# Side-chain replacements in a minibinder for a Rhizobium acetyltransferase

The starting design is an 87-residue minibinder that rests its first helix and second strand against a GNAT-family acetyltransferase from Rhizobium.

Target: MAMQLVKVTEAHHWDAYHNIRQLVLYDLRGRDGYDPQHPDEYRDDRVPLLLLQNGVPVGTVRLDPVESERGIVHMVAILPSLQRQGIGRVMMLALEALALDNALGKLELYADPGAVGFYEKLGWSMTDAHRPSPLITRMIPSSQTS

Starting design: MKKEIEFNLKAKVKRKNLREFVEDVVELMLEVGEEKGIPPLYAILKVDRYDGSDEVTLSVYVPADKSSKEEVKELMSKVEKIVKKSR

Here is the predicted structure of the unmutated complex.
């Protein structure tokens, strides 16, 4: 089983990226209003990513590098499957590796409350629970002390 | 990929069946990727809503130089069975 997290650059990767987001975060939730043309998606300081399983697009995430060697993680979406959470775990671990390659030592996301346990199993920690979507933080281990 | 073949299938899928339809299509795509060794097989599921109906467009992109017509026809036949189940 070959899993690869790739930066979205080709037209069909963009199509899959927007399709997965539209489907998972909107259509399956009964929501309208996804805007694939929103200019934020195409800024050169955003890292749109697509997870491929044996070449099949199965998930999306966007990484926004910000100051202080941090990355904000947005719009995590995994196609529903009979396989529990294995795809999501692979994507988040690959994202951590990519973040280190971009000199980011810390990742942050605002998690749906039902997903906090998933992130905690991956070594993320809730750092602000007093929000409707808790702030969850990952300090990324490095092979080198600075 | 420089050259790709696109196939489109439009089908009406009841909203109550939409999640199961998506799960079935995803499972099929993963099975094909594991069994056939077909280099990148891309499937895009797009839900279009027209006047309260749910219409699903499945677009399949295969490399023109690495996939046979027979393999693509077999895939589309399997997708059609999933569509019939989801109506």
């Amino acid at each position: 089983m070959a899993m690869q997290l790739v930066k979205v650059t080709e037209a069909h990767h963009w199509d899959a990226y927007h399709n997965i987001r539209q489907l998972v975060l909107y259509d399956l939730r009964g929501r309208d209003g996804y805007d694939p043309q929103h200019p934020d998606e195409y800024r050169d300081d955003r890292v749109p990513l697509l997870l491929l399983q044996n070449g099949v697009p199965v998930g999306t995430v966007r990484l926004d590098p910000v100051e202080s060697e941090r990355g904000i993680v947005h719009m995590v979406a995994i196609l529903p499957s009979l396989q529990r959470q294995g795809i999501g775990r692979v994507m988040m671990l690959a994202l951590e590796a990519l973040a280190l390659d971009n000199a980011l030592g810390k990742l942050e996301l605002y998690a749906d409350p039902g997903a906090v346990g998933f992130y905690e199993k991956l070594g993320w920690s809730m750092t602000d629970a007093h929000r409707p979507s808790p702030l969850i933080t990952r300090m990324i281990p490095s092979s080198q002390t600075s | 990929m420089k050259k790709e073949i696109e196939f489109n299938l439009k089908a009406k899928v009841k909203r109550k069946n939409l999640r199961e339809f998506v799960e079935d299509v995803v499972e099929l795509m993963l099975e094909v990727g594991e069994e056939k060794g077909i280099p990148p097989l891309y499937a895009i599921l797009k839900v279009d809503r027209y006047d309260g109906s749910d219409e699903v467009t499945l677009s399949v992109y295969v490399p023109a130089d690495k996939s046979s017509k027979e393999e693509v026809k077999e895939l589309m036949s399997k997708v059609e069975k999933i569509v019939k189940k989801s109506r």

Along the binder's helix, Leu18 and Arg19 meet target Leu28, Val22 meets target Leu23 and Pro80, and Glu23, Val26 and Leu30 reach target Pro80, Leu79 and Gln53, respectively. The strand sets Leu45 against target Leu23 and Val47 against target Asp27, while the binder's loop residue Tyr42 touches target Pro57. All structures and effects on binding here come from computational prediction and scoring, not measurement.

Each candidate modifies the parent sequence, meaning the best binder so far.

## Val22→Ile

Binder Val22 lies against target Leu23 and Pro80. What does one more carbon do?

The candidate is inferior by the score and cannot be placed reliably on the target. Space at this hydrophobic spot may be limited.

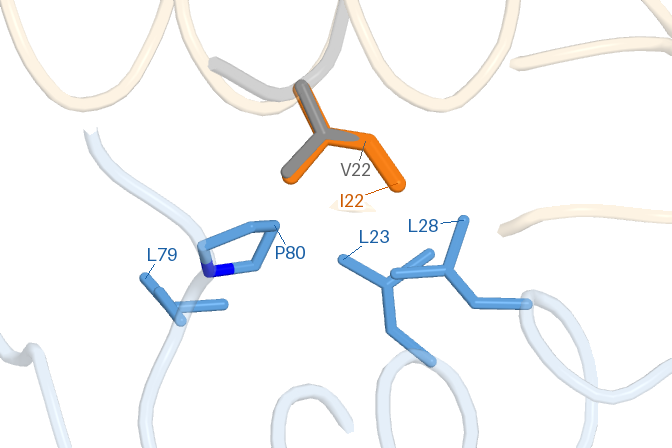
Val22→Ile on the parent's pose near target Leu23, Leu28, Leu79 and Pro80, with the old side chain gray, the new orange and target residues blue. The close-ups each come from a single predicted structure, whose polar contacts are dashed; some don't hold up in repeat predictions, and the text doesn't count them.

## Tyr61→Ile

Tyr61, in the binder's third strand, has no consistent target contact. Does replacing it matter?

By the score, isoleucine is superior, and it enters the parent sequence. It makes no steady contact either, but binder Leu30 gains target Val56. The effect is probably indirect, perhaps because isoleucine suits a strand.

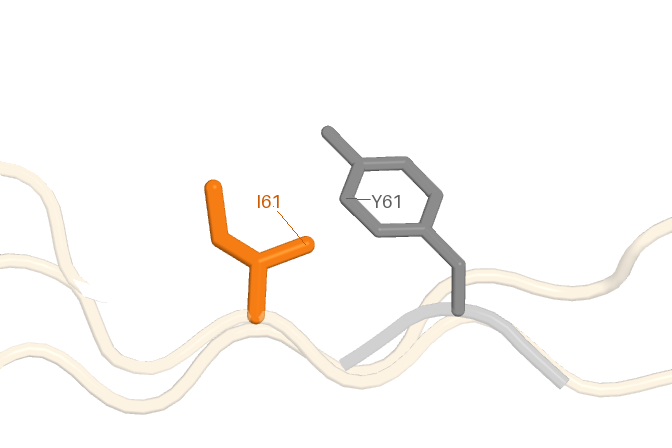
Tyr61→Ile on the new pose, with no target residue near enough to draw.

## Leu18→Ile

Binder Leu18 touches target Leu28 from the helix. How does its isomer compare?

It is far inferior by the score, and no dependable binding arrangement emerges. Branching nearer the backbone may suit both the helix and this contact less well.

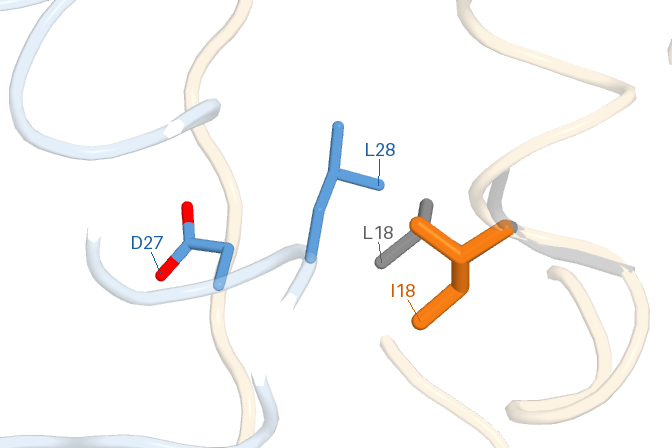
Leu18→Ile on the parent's pose, beside target Asp27 and Leu28.

## Arg19→Tyr and Pro40→Leu

The binder's helical Arg19 contacts target Leu28, and its loop residue Pro40 contacts target Asn54. What happens when both change?

The result is far inferior by the score, with an uncertain placement. Losing proline could loosen the loop, but neither replacement is tested alone.

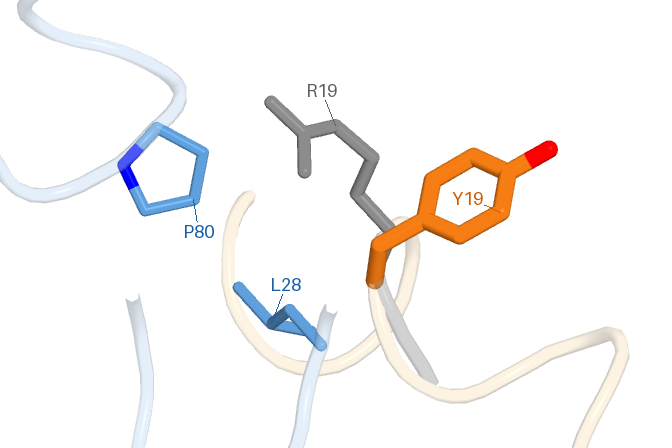
Arg19→Tyr on the parent's pose, near target Leu28 and Pro80.

## Glu23→His

In this parent sequence, Glu23 touches target Pro80 and Ser81 and forms a salt bridge with target Arg84. Can histidine stand in?

Histidine proves far inferior by the score, leaving the complex poorly defined. The shape or negative charge of glutamate may matter here.

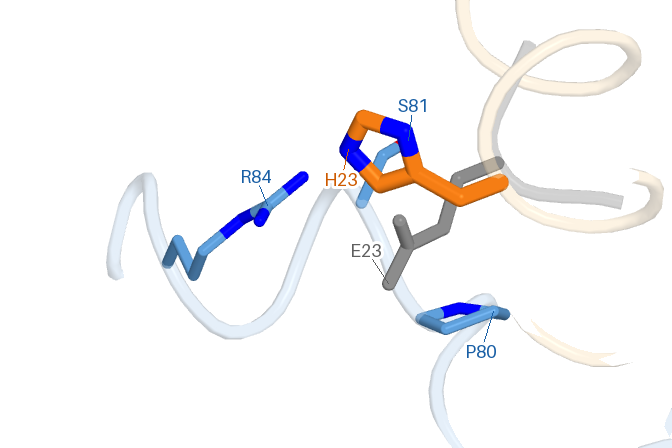
Glu23→His on the parent's pose, with target Pro80, Ser81 and Arg84.

## Val22→Phe and Glu27→Met

On the binder's helix, Val22 meets target Leu23 and Pro80, while Glu27 pairs with target Arg84. How does a more hydrophobic face fare?

By the score it is far inferior, and its position is unreliable. Crowding at position 22 would fit the isoleucine result, though methionine also cannot form the salt bridge.

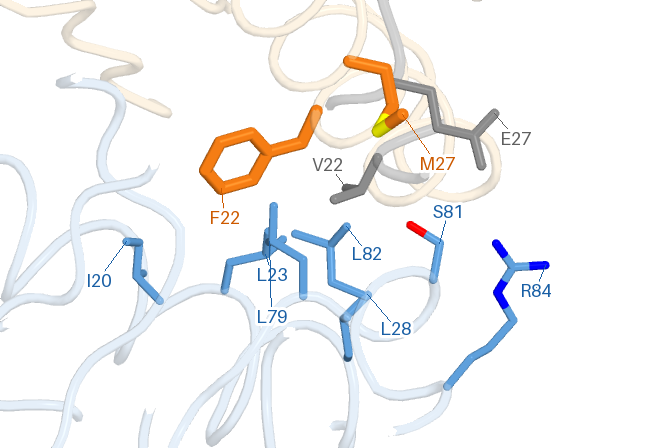
Val22→Phe and Glu27→Met among target residues including Leu23, Leu28, Leu79 and Arg84.

## Leu45→Asn and Tyr50→Phe

Binder Leu45 leans on target Leu23, whereas binder Tyr50 sits in a loop without steady target contact. What follows from this pair?

The candidate is far inferior by the score and finds no convincing placement. Polar asparagine plausibly makes a poor partner for leucine, although the loop replacement may contribute.

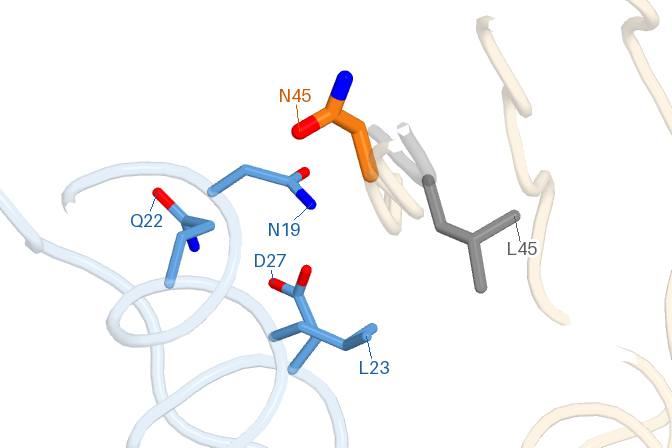
Leu45→Asn on the parent's pose, with target Asn19, Gln22, Leu23 and Asp27.

## Leu45→Ile

What if binder Leu45, the strand's contact with target Leu23, becomes isoleucine?

This candidate is far superior by the score and becomes the parent sequence. In place of the old contact, Ile45 makes a backbone hydrogen bond to target Asn19. Its side chain cannot supply that bond, so its strand-favoring branch may help position the main chain.

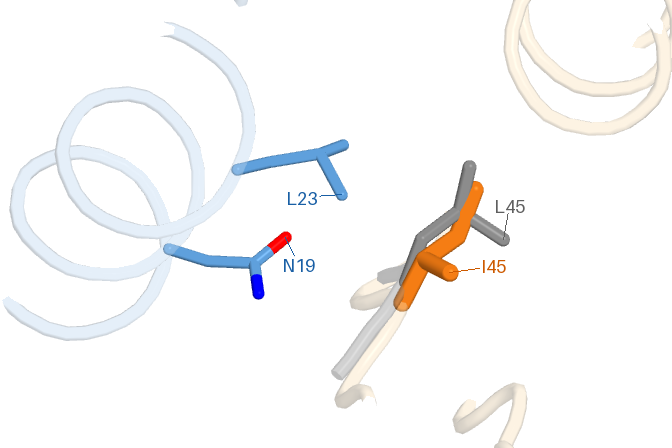
Leu45→Ile beside target Asn19 and Leu23.

## Glu23→Ala

Binder Glu23 now touches target Pro80 and Ser81 without a salt bridge. Is alanine enough?

Alanine is far inferior by the score, and the docking becomes uncertain. Since alanine favors helices, lost reach or charge seems likelier than a disrupted helix.

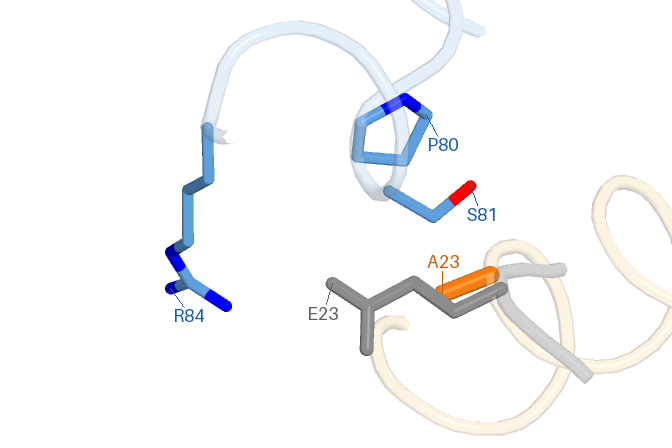
Glu23→Ala on the parent's pose, near target Pro80, Ser81 and Arg84.

## Arg19→Ile and Tyr42→Phe

Binder Arg19 meets target Leu28, and binder Tyr42 meets target His12 and Pro57. What does removing their polar groups do?

The pair is inferior by the score. Ile19 keeps target Leu28, and Phe42 keeps target Pro57 but loses His12. Binder Pro39 also parts from target Gly55. Reduced loop contact may be responsible, but the two replacements cannot be separated.

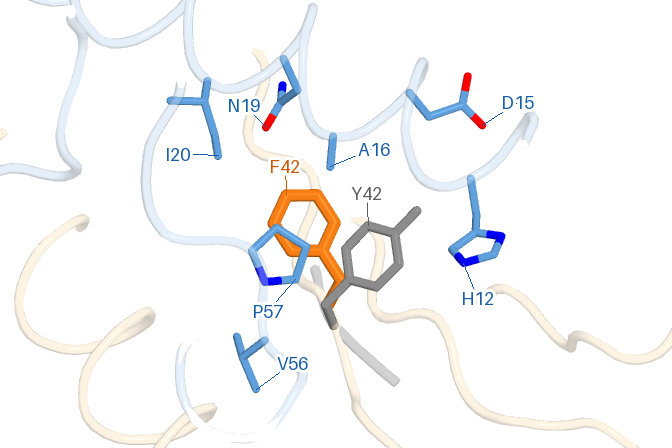
Tyr42→Phe amid target residues including His12, Val56 and Pro57.

## Glu23→Lys

Binder Glu23 still adjoins target Pro80 and Ser81. How does a long side chain of opposite charge perform?

By the score, lysine is far inferior, with no trustworthy placement. Repulsion from target Arg84 is possible, though the histidine and alanine results suggest that losing glutamate is itself costly.

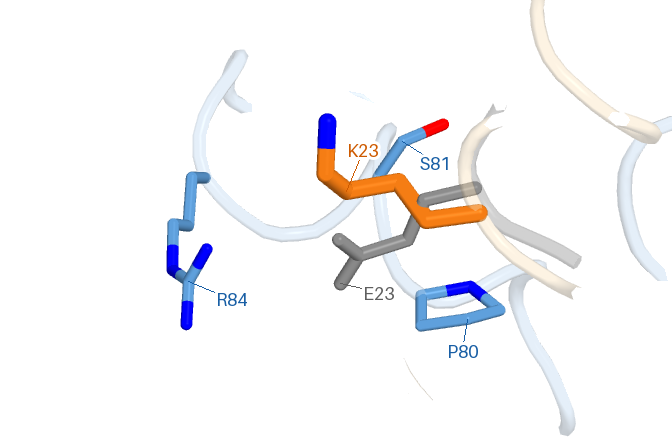
Glu23→Lys on the parent's pose, with target Pro80, Ser81 and Arg84.

## Glu34→Gln and Val47→Ile

The binder's helical Glu34 only grazes target Asn54, and its strand residue Val47 contacts target Asp27. What comes of two conservative replacements?

Together they are far inferior by the score, and the binding geometry is unresolved. The old contacts do not explain so large an effect.

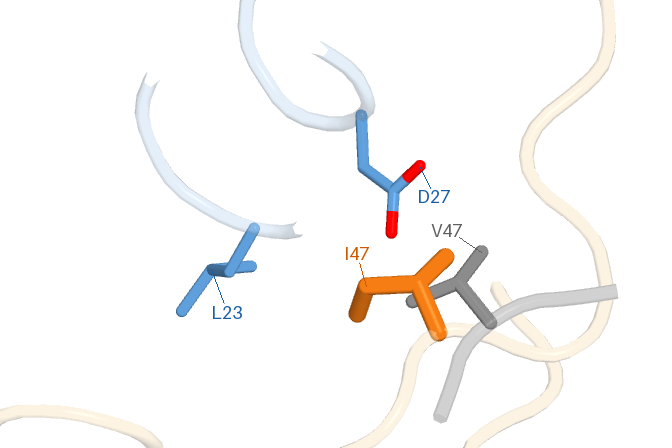
Val47→Ile near target Leu23 and Asp27.

## Ile44→Leu and Val47→Leu

On the binder's second strand, Ile44 touches target Asp15 and Asn19, and Val47 touches target Asp27. How do two leucines compare?

They are superior by the score, and both join the parent sequence. They keep those contacts, and Leu44 adds target Ala16. Binder Val22, Glu23 and Leu30 gain target Leu28, Leu82 and Arg84, respectively, while binder Pro39 loses target Gly55. The whole binder may settle differently, but neither leucine can take sole credit.

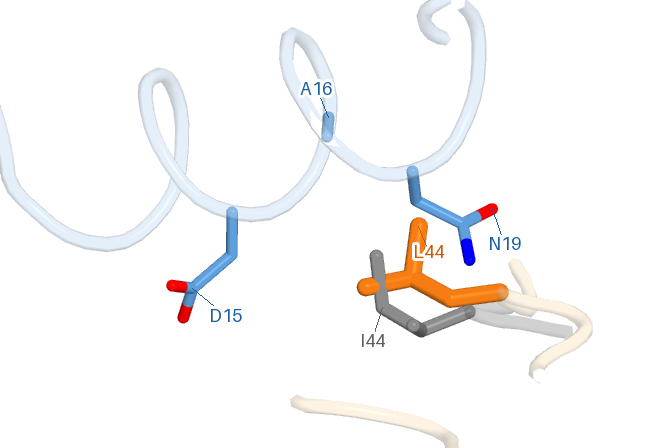
Ile44→Leu beside target Asp15, Ala16 and Asn19.

## Glu23→Ala and Ala43→Pro

Binder Glu23 now lies against target Pro80 and Leu82, while the binder's loop residue Ala43 has no stable target contact. What does this combination do?

It is far inferior by the score. Ala23 touches target Pro80, Ser81 and Leu82, and Pro43 brushes target Asn19. Binder Arg19 and Glu20 gain target Pro80 and Leu82, respectively. However, binder Glu34 loses its salt bridge to target Arg84, and binder Tyr42 and Leu44 lose target Val56 and Ala16. This suggests a shift that gives up more useful contacts than it gains.

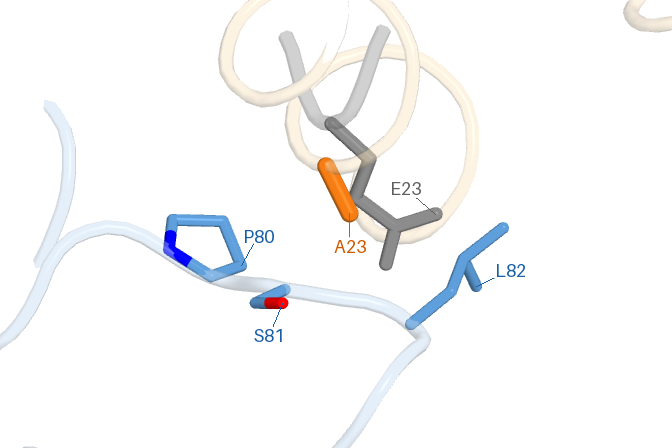
Glu23→Ala with target Pro80, Ser81 and Leu82.

## Glu23→Ala with Ala43 retained

What if only binder Glu23, next to target Pro80 and Leu82, changes in this parent sequence?

The candidate is again far inferior by the score, now without a reliable placement. Alanine is therefore costly even without the proline.

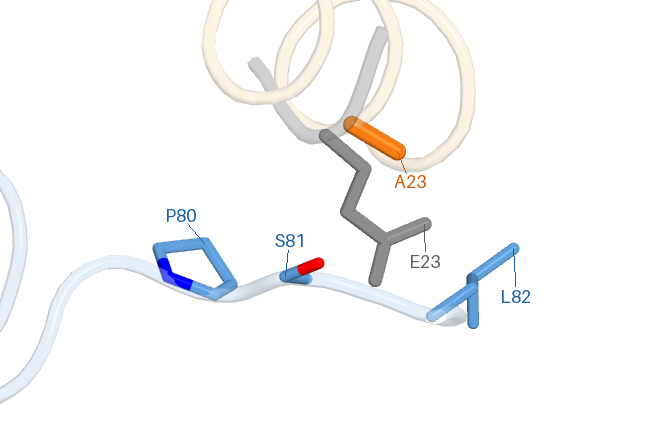
Glu23→Ala on the parent's pose, beside target Pro80, Ser81 and Leu82.

## Glu23→Ala and Tyr50→Asp

Binder Glu23 contacts target Pro80 and Leu82, while binder Tyr50 has no regular target partner. What happens if the negative charge moves to that loop?

By the score the candidate is far inferior, and its orientation is uncertain. Net charge is preserved, suggesting that glutamate's role is local.

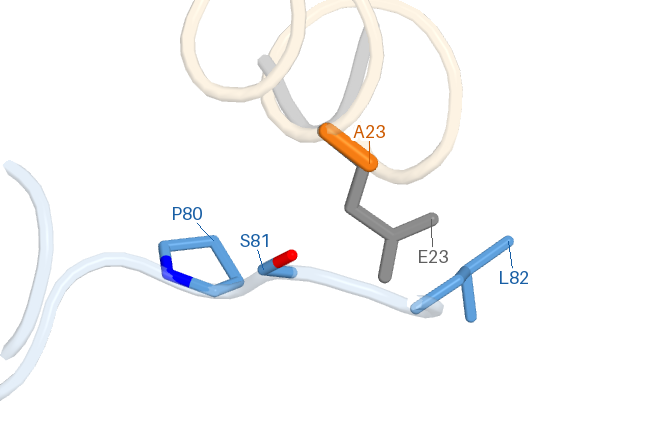
Glu23→Ala overlaid on the parent's pose, near target Pro80, Ser81 and Leu82.

## The design with Ile44→Leu, Leu45→Ile, Val47→Leu and Tyr61→Ile

The best design carries these four replacements. It is far superior to the start by the score, and its interface is predicted with confidence.

Final sequence: MKKEIEFNLKAKVKRKNLREFVEDVVELMLEVGEEKGIPPLYALIKLDRYDGSDEVTLSVIVPADKSSKEEVKELMSKVEKIVKKSR

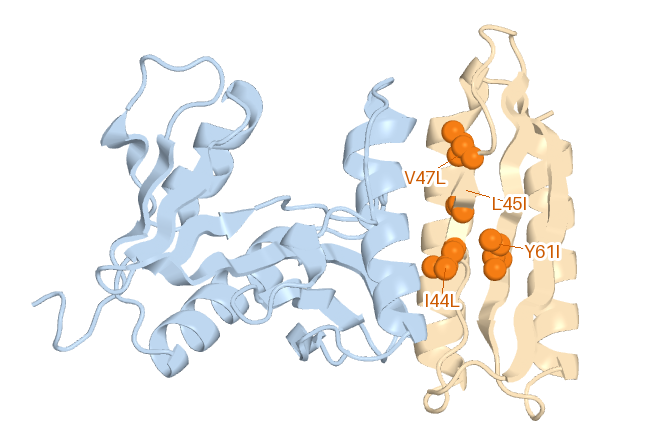
The final complex, with the target pale blue, the binder pale orange and the replaced side chains as orange spheres.

## What this target wants from a binder

The predictions favor a binder helix with closely fitted hydrophobic side chains: Leu18 and compact Val22 at the target patch of Leu23, Leu28 and Pro80. Binder Val26 meets target Leu79, and Met29 and Leu30 meet target Val56, though these three are never varied. Glutamate is favored at binder position 23, even without a salt bridge, while binder Glu27 and Glu34 pair with target Arg84.

On the binder's strand, the predictions favor Ile45, with its backbone hydrogen bond to target Asn19, and leucines at 44 and 47 together. Binder Tyr42 covers target Val56 and Pro57, and binder Ile61 appears to help indirectly.

They disfavor isoleucine at binder position 18, extra bulk at 22, and alanine, histidine or lysine at 23. A polar residue at 45 is also suspect, on paired evidence only. Shape seems to count alongside hydrophobicity, since the same leucine-to-isoleucine replacement is strongly favored in the strand and strongly disfavored in the helix.